Reshaping an antibody Fv against a Bacillus DUF5659 protein

This site on a Bacillus DUF5659 domain-containing protein mixes hydrophobic side chains with charged groups and exposed backbone. Covering such a surface displaces water, so a binder faces the problem of burying carbon without leaving polar atoms short of partners. All structures and binding outcomes here come from computation, not experiment.

The target sequence is: MKYKDIYAKWLATELIKRGHELEKVVPNPERSKFYIFVFVNTEALIEDLVEITKAKHSLQKLVI

The starting design is: VH: QVQLVQSGAEVKKPGASVKVSCKAFGYTFLDYTIHWVRQAPGQGLEWVGWIIPVADIKRYAQKFQGRVTMTRDTSISTAYMELSRLRSDDTAVYYCARASLQSILTLDSWGQGTMVTVSS VL: DIQMTQSPSSVSASVGDRVTIACQASQYIDNKLNWYQQRPGKAPQLLIYKASNLQSGVPSRFSGSGSGTDFTLTINSLQPEDFATYYCQQSDKSPATFGGGTKLEIK

This is the structural model for those sequences.
């Protein structure tokens, strides 16, 4: 896929901080008042998404 | 009629900060990005960064990281750029410009510019 | 960052002339190239987006062409109001980057 859809604002913000390219922002057709942040899909983007997901799971385990 | 109206000229000393405003008229503010672009006297155009007002998400050119802050007040359709620790080579006209959320790097309307002069 | 090289840096021409301005990107950008006109003492104005699309209100004597890395702005039958500086800008990736400008002067 040429693009990757990101639904969470906090995740889009983190990806921008990491230098990823935001292509466009579109209204979410299924959720009024929410947006889809469309990023250019790269290997680096997927690697960061995996890293962010692993960090979130580790934090959840520490709280439990 | 789309219009971006910027705050007036500023004269600053080195080390100071400046905050420039950009008020939007004639369109839905939240449907567009706001960019800041500067132009030193007799020079070309240099991108400073963008803000997405609806999400309050920002991106700055590397050169300005740590010195620039972009904000907005959606209740008055206004964007702001603050540049700190000013130096003489920050002397420039600072423009705001908008871009559609569907094409975030196409600057389809520009403010009139704000001259910022930094001198001792 | 994508570097934009614009040529010539200045050109002298007469009313009625045809002028061509070149812009080259340091990497492939598809058709994601904009052109701006800046008259003396004024803000830039969008002329052309996505290489060849005229912005609303722009006269048809302006045209853009190119894709990939090489792009051209053409002005047919120059008018007095066309004496300005022209900038290309890639719209593919942040940071947005501009060419160095081409100053079009009256001969």
């Amino acid at each position: 896929m040429k693009y990757k859809d990101i639904y969470a604002k906090w995740l889009a913000t983190e990806l921008i901080k990491r230098g990823h390219e935001l292509e466009k922002v579109v209204p979410n057709p299924e959720r009024s008042k929410f947006y889809i942040f469309v990023f250019v899909n790269t290997e680096a983007l997927i690697e960061d998404l995996v890293e962010i997901t692993k960090a979130k799971h580790s934090l959840q385990k520490l709280v439990i | 009629q789309v219009q971006l109206v910027q705050s007036g000229a500023e004269v600053k000393k080195p080390g100071a900060s400046v905050k420039v405003s950009c008020k939007a008229f004639g369109y839905t503010f939240l449907d567009y990005t706001i960019h800041w672009v500067r132009q030193a006297p007799g020079q070309g155009l240099e991108w400073v960064g963008w803000i997405i007002p609806v999400a309050d998400i920002k991106r700055y050119a590397q050169k300005f990281q740590g010195r620039v802050t972009m904000t907005r007040d959606t209740s008055i359709s206004t964007a702001y750029m603050e540049l700190s620790r000013l130096r003489s080579d920050d002397t420039a006209v600072y423009y705001c410009a908008r871009a559609s959320l569907q094409s975030i790097l196409t600057l389809d309307s520009w403010g009139q510019g704000t001259m910022v002069t930094v001198s001792s | 960052d994508i570097q934009m090289t614009q040529s010539p840096s200045s050109v002298s021409a007469s009313v009625g002339d045809r002028v061509t301005i070149a812009c080259q990107a340091s990497q492939y950008i598809d058709n994601k190239l904009n052109w701006y006109q800046q008259r003396p003492g004024k803000a830039p104005q969008l002329l052309i987006y996505k290489a060849s699309n005229l912005q609303s209100g722009v006269p048809s004597r302006f045209s853009g062409s190119g894709s990939g890395t090489d792009f051209t702005l053409t002005i047919n039958s120059l008018q007095p109001e066309d004496f300005a500086t022209y900038y290309c800008q890639q719209s593919d990736k942040s940071p947005a980057t501009f060419g160095g400008g081409t100053k079009l002067e009256i001969k």

Numbering runs sequentially along each chain. Binder residues carry VH or VL, and bare residue names belong to the target. At the start, VH W50, VH I57 and VH I104 cover the hydrophobic patch of I16, L22 and F37, while VH L101 pairs its backbone with V25. VH R59 and VL K32 form salt bridges with E21 and E23, respectively. Each trial alters the parent, the best design so far.

Trial 1 makes VH D31N + VH A55E, and predicted binding improves. The alanine already hydrogen-bonds to K9 through its backbone and rests against F37. Glutamate keeps both contacts and adds a K9 salt bridge and packing against K9 and Y35, though VH I57 leaves I16. VH position 31 has no steady contact either way. The charge pair is a tempting explanation, but neither swap is isolated. Both carry forward.

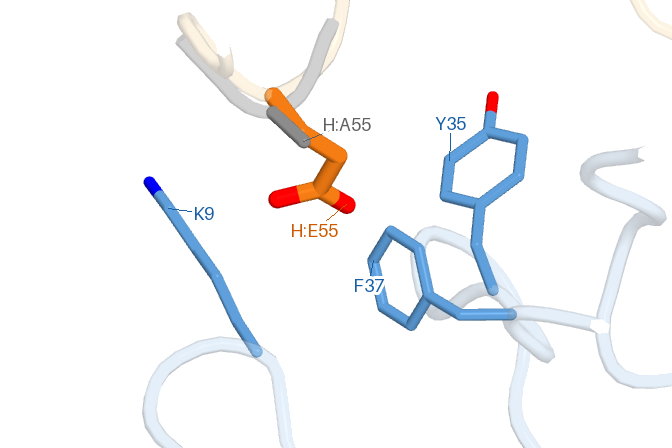
VH A55E is shown with the old side chain in gray, the new one in orange, and target K9, Y35 and F37 in blue. These views use one predicted model apiece and draw its polar contacts as dashes; only those that persist from model to model count as bonds in the text.

In trial 2, the model suggests that VH R59K + VH I104T likely diminishes binding greatly. Lysine still lies against I16 but lacks arginine's E21 salt bridge and hydrogen bonds to the G19 and H20 backbone. Equal charge may be insufficient, since arginine's broad guanidinium can serve more partners at once. The smaller, polar threonine also gives up packing on L22, as does VH W50. The parent stays.

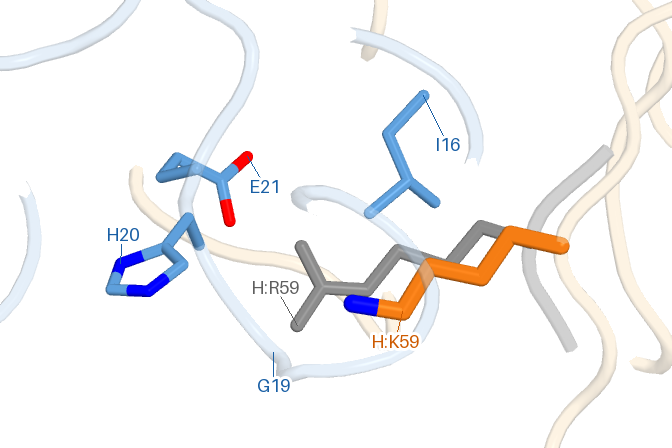
VH R59K is shown with target I16, G19, H20 and E21.

Per the model, trial 3, VH E55D + VH R59K + VH L101V, probably lowers affinity sharply. Aspartate keeps the K9 salt bridge but loses the backbone hydrogen bond and both aromatic contacts. Lysine finds no steady partner, and valine loses the pairing with V25. Contacts gained elsewhere evidently cannot offset three shortened side chains, and the swaps are dropped.

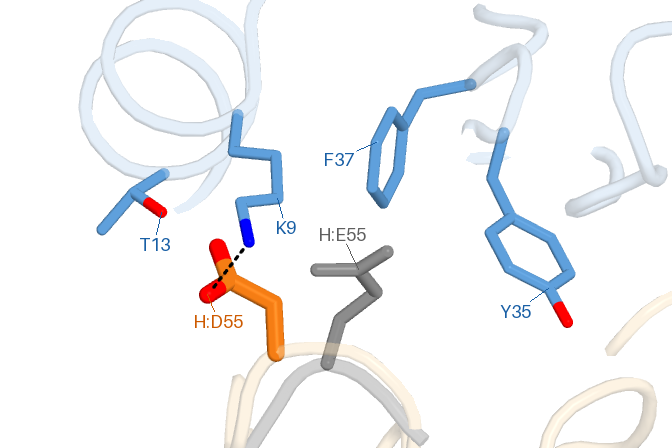
VH E55D appears beside target K9, T13, Y35 and F37.

Trial 4 evaluates VH E55A + VH S100D, and the computed call is roughly neutral. Alanine surrenders the salt bridge but retains the backbone bond to K9 and the F37 contact. VH position 100 has no steady partner before or after. The bridge may therefore matter less than trial 1 suggests, unless the aspartate compensates indirectly. The parent is retained.

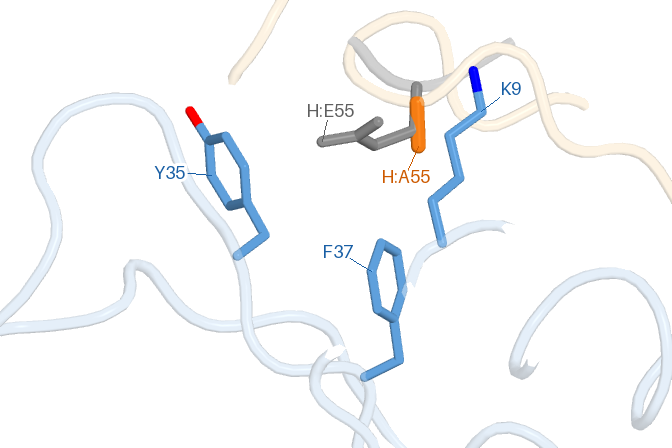
VH E55A is drawn with target K9, Y35 and F37.

The trial 5 binder, bearing VH L105K + VL S94D, is predicted to engage the target more tightly than the parent. Where leucine only grazes E21, lysine lies along it, forms a salt bridge and hydrogen-bonds to the L22 backbone. The aspartate keeps a backbone bond to E21 but replaces serine's other hydrogen bond with a nearby like charge, which the lysine plausibly offsets. Both swaps join the parent.

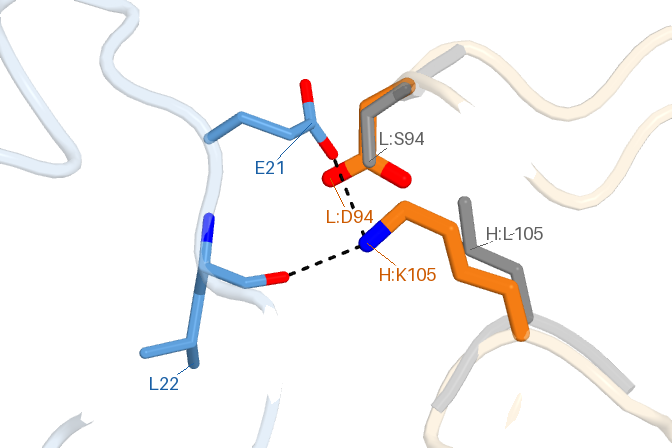
VH L105K + VL S94D is shown with target E21 and L22.

Trial 6, VH E55A + VH K105L, seems to hurt predicted binding badly. Both reversions remove salt bridges, to K9 and E21, and the bond to the L22 backbone disappears as the pose shifts. Since VH E55A is tolerated in trial 4, losing the lysine is the likelier cause, especially with VL D94 still present. Neither swap is kept.

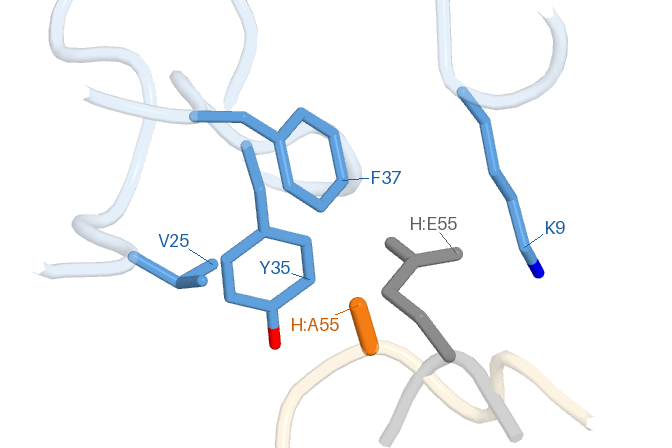
VH E55A appears with target K9, V25, Y35 and F37.

After VH E55D + VH I57L + VH R59F in trial 7, modelled binding is much reduced. Aspartate loses the K9 salt bridge, while leucine trades K9 for T13 and I16. Phenylalanine still touches I16, but its ring cannot donate arginine's hydrogen bonds to the I16 and H20 backbone. Hydrophobic contact appears a poor substitute for these polar links, and the parent stands.

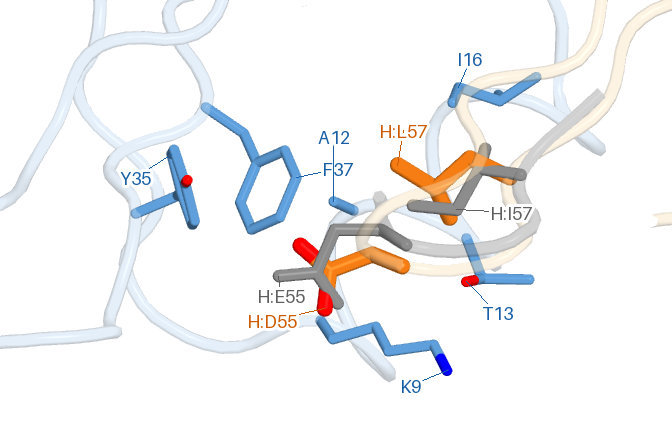
VH I57L + VH E55D is drawn with target residues including K9, T13, I16 and F37.

For trial 8, the model says VH K58T + VL D94G likely diminishes binding. VH position 58 only brushes I16 in either form. Glycine keeps the backbone bond to E21 and removes the like charge, which sounds helpful. However, VH E55 loses its salt bridge and VH R59 loses part of its hold. The local contacts do not explain those changes, and both swaps are discarded.

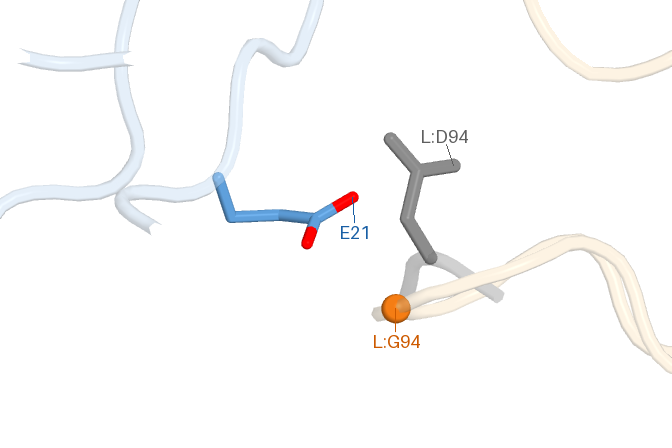
VL D94G is shown beside target E21.

In trial 9, VH R59N + VH L101I probably lowers affinity steeply, per the model. Asparagine, short and neutral, keeps none of arginine's steady contacts. Isoleucine loses leucine's packing and backbone bond with V25. Like valine in trial 3, it branches close to its own backbone, which may hinder the pairing. The parent is unchanged.

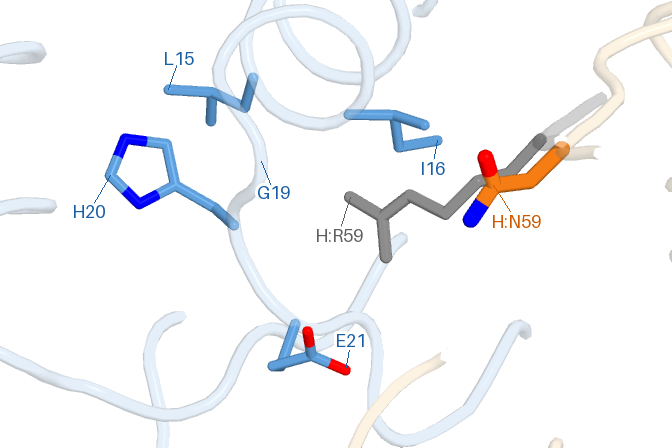
VH R59N appears with target L15, I16, G19, H20 and E21.

Trial 10 tests VH V54A + VL D30L, and the predicted effect is about neutral. Alanine still meets Y35, suggesting that valine's extra bulk is dispensable. The VL aspartate only skims K2, and leucine makes no steady contact, so little is lost or gained. Neither swap is adopted.

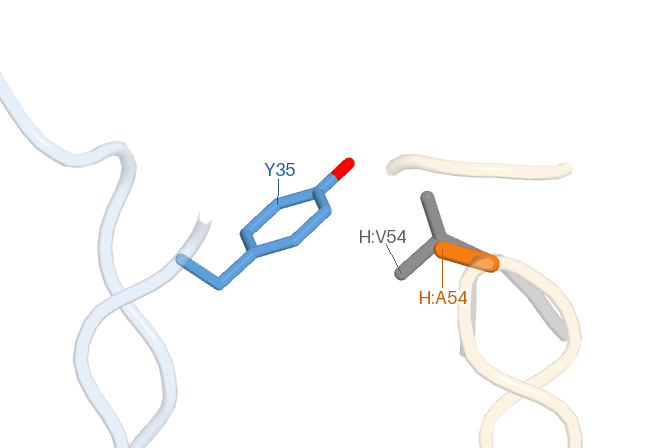
VH V54A is drawn beside target Y35.

With VH W50Y + VL D30Y, the trial 11 binder is expected to hold the target far less tightly than the parent. Tryptophan spans I16 and L22, whereas the smaller tyrosine hardly reaches L22. The VL tyrosine gains packing on M1, but poorer coverage of the hydrophobic patch probably outweighs it. The parent remains.

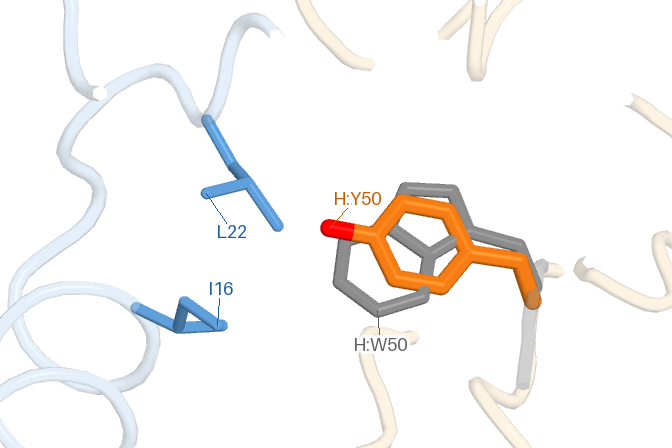
VH W50Y is shown with target I16 and L22.

Trial 12, VH E55R + VH R59K, seems to hurt modelled binding severely. The variant cannot be placed reliably, so its contacts are unknown. In the parent's pose, it would set a positive charge near K9 and lose the arginine that bonds to the I16 and H20 backbone. Both swaps are dropped.

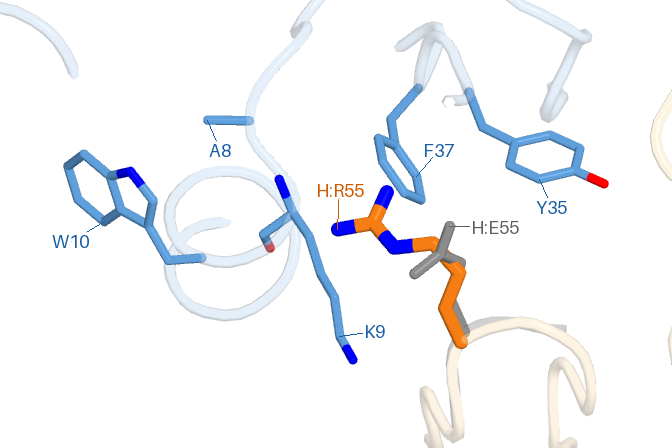
VH E55R is laid onto the parent's pose, near target K9, W10, Y35 and F37.

After VH L101V + VL D92S in trial 13, predicted binding is reduced. Valine again loses the packing and backbone bond with V25, merely grazing K24 and V26. VL position 92 has only marginal contact with E21 either way, making valine the stronger suspect. The parent stays.

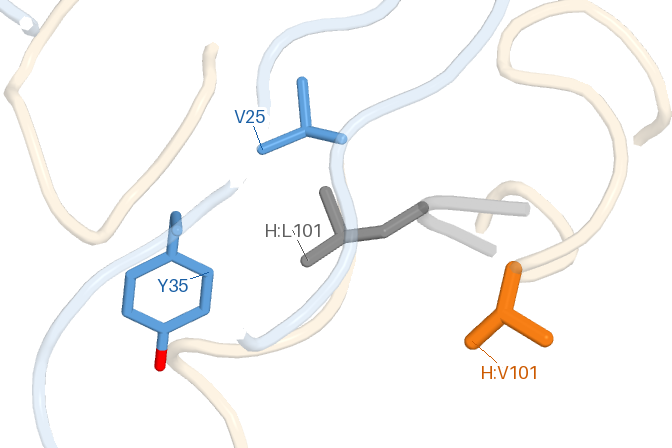
VH L101V appears beside target V25 and Y35.

From what the model says of trial 14, VH R59P + VH I104Y likely diminishes binding greatly. No trustworthy pose emerges. Proline cannot reproduce arginine's hydrogen bonds, and tyrosine may be too bulky where isoleucine fits against L22 and E23, but their effects cannot be separated. Neither is kept.

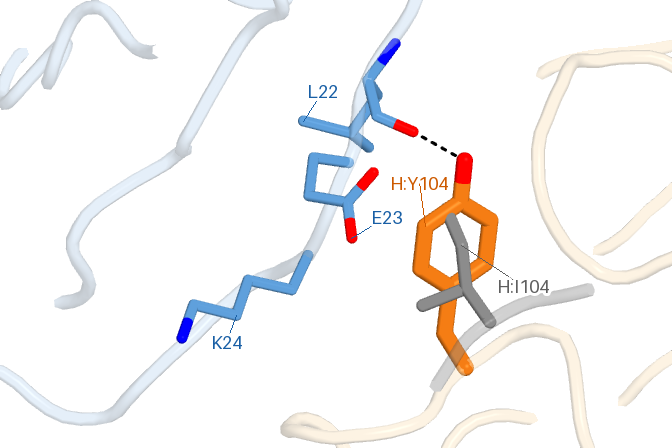
VH I104Y is drawn with target L22, E23 and K24.

Per the model, trial 15, VH T106I + VL K32R + VL D92S, probably boosts affinity. Arginine preserves lysine's E23 salt bridge and adds a hydrogen bond to Y3, despite approaching the positive K2. VH position 106 still lacks a steady contact, VL position 92 remains marginal, and VL D94 gains packing on E21. Arginine offers the clearest explanation, though it is not tested alone. All three carry forward.

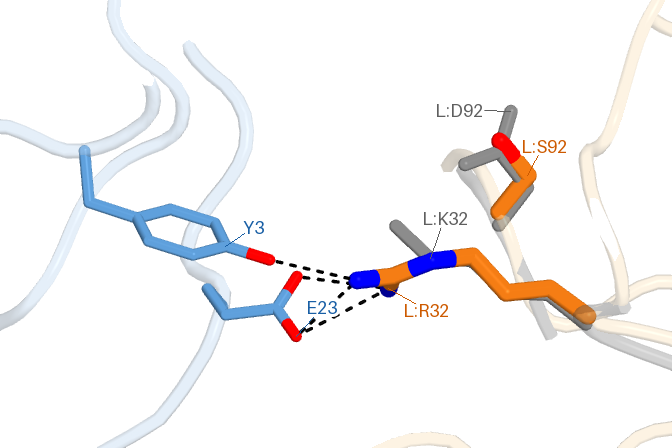
VL K32R + VL D92S is shown with target Y3 and E23.

This is the best design overall, with a confidently modelled interface and far better predicted binding than the start. It carries VH D31N + VH A55E + VH L105K + VH T106I and VL K32R + VL D92S + VL S94D.

Its sequence is: VH: QVQLVQSGAEVKKPGASVKVSCKAFGYTFLNYTIHWVRQAPGQGLEWVGWIIPVEDIKRYAQKFQGRVTMTRDTSISTAYMELSRLRSDDTAVYYCARASLQSIKILDSWGQGTMVTVSS VL: DIQMTQSPSSVSASVGDRVTIACQASQYIDNRLNWYQQRPGKAPQLLIYKASNLQSGVPSRFSGSGSGTDFTLTINSLQPEDFATYYCQQSSKDPATFGGGTKLEIK

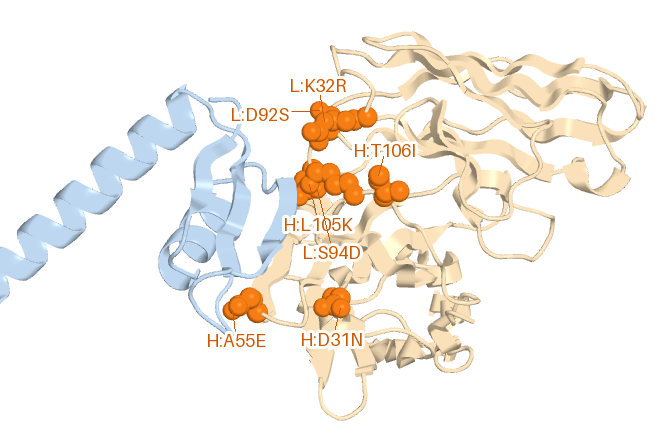
The final complex shows the target in pale blue, the binder in pale orange, and side chains changed from the start as orange spheres.

The predictions favor hydrophobic coverage combined with long polar side chains. Tryptophan at VH 50 and isoleucines at VH 57 and VH 104 cover I16, L22 and F37, while leucine at VH 101 supports backbone pairing with V25. Arginine at VH 59 and lysine at VH 105 each engage both E21 and nearby backbone, and arginine at VL 32 links E23 and Y3. Glutamate at VH 55 suits K9, although alanine can be tolerated there and at VH 54.

Because the swaps come in groups, lessons about single positions remain inferences. Still, the predictions argue against shrinking VH W50, putting a beta-branched residue at VH 101, removing the charge of VH K105, or replacing VH R59, even with lysine.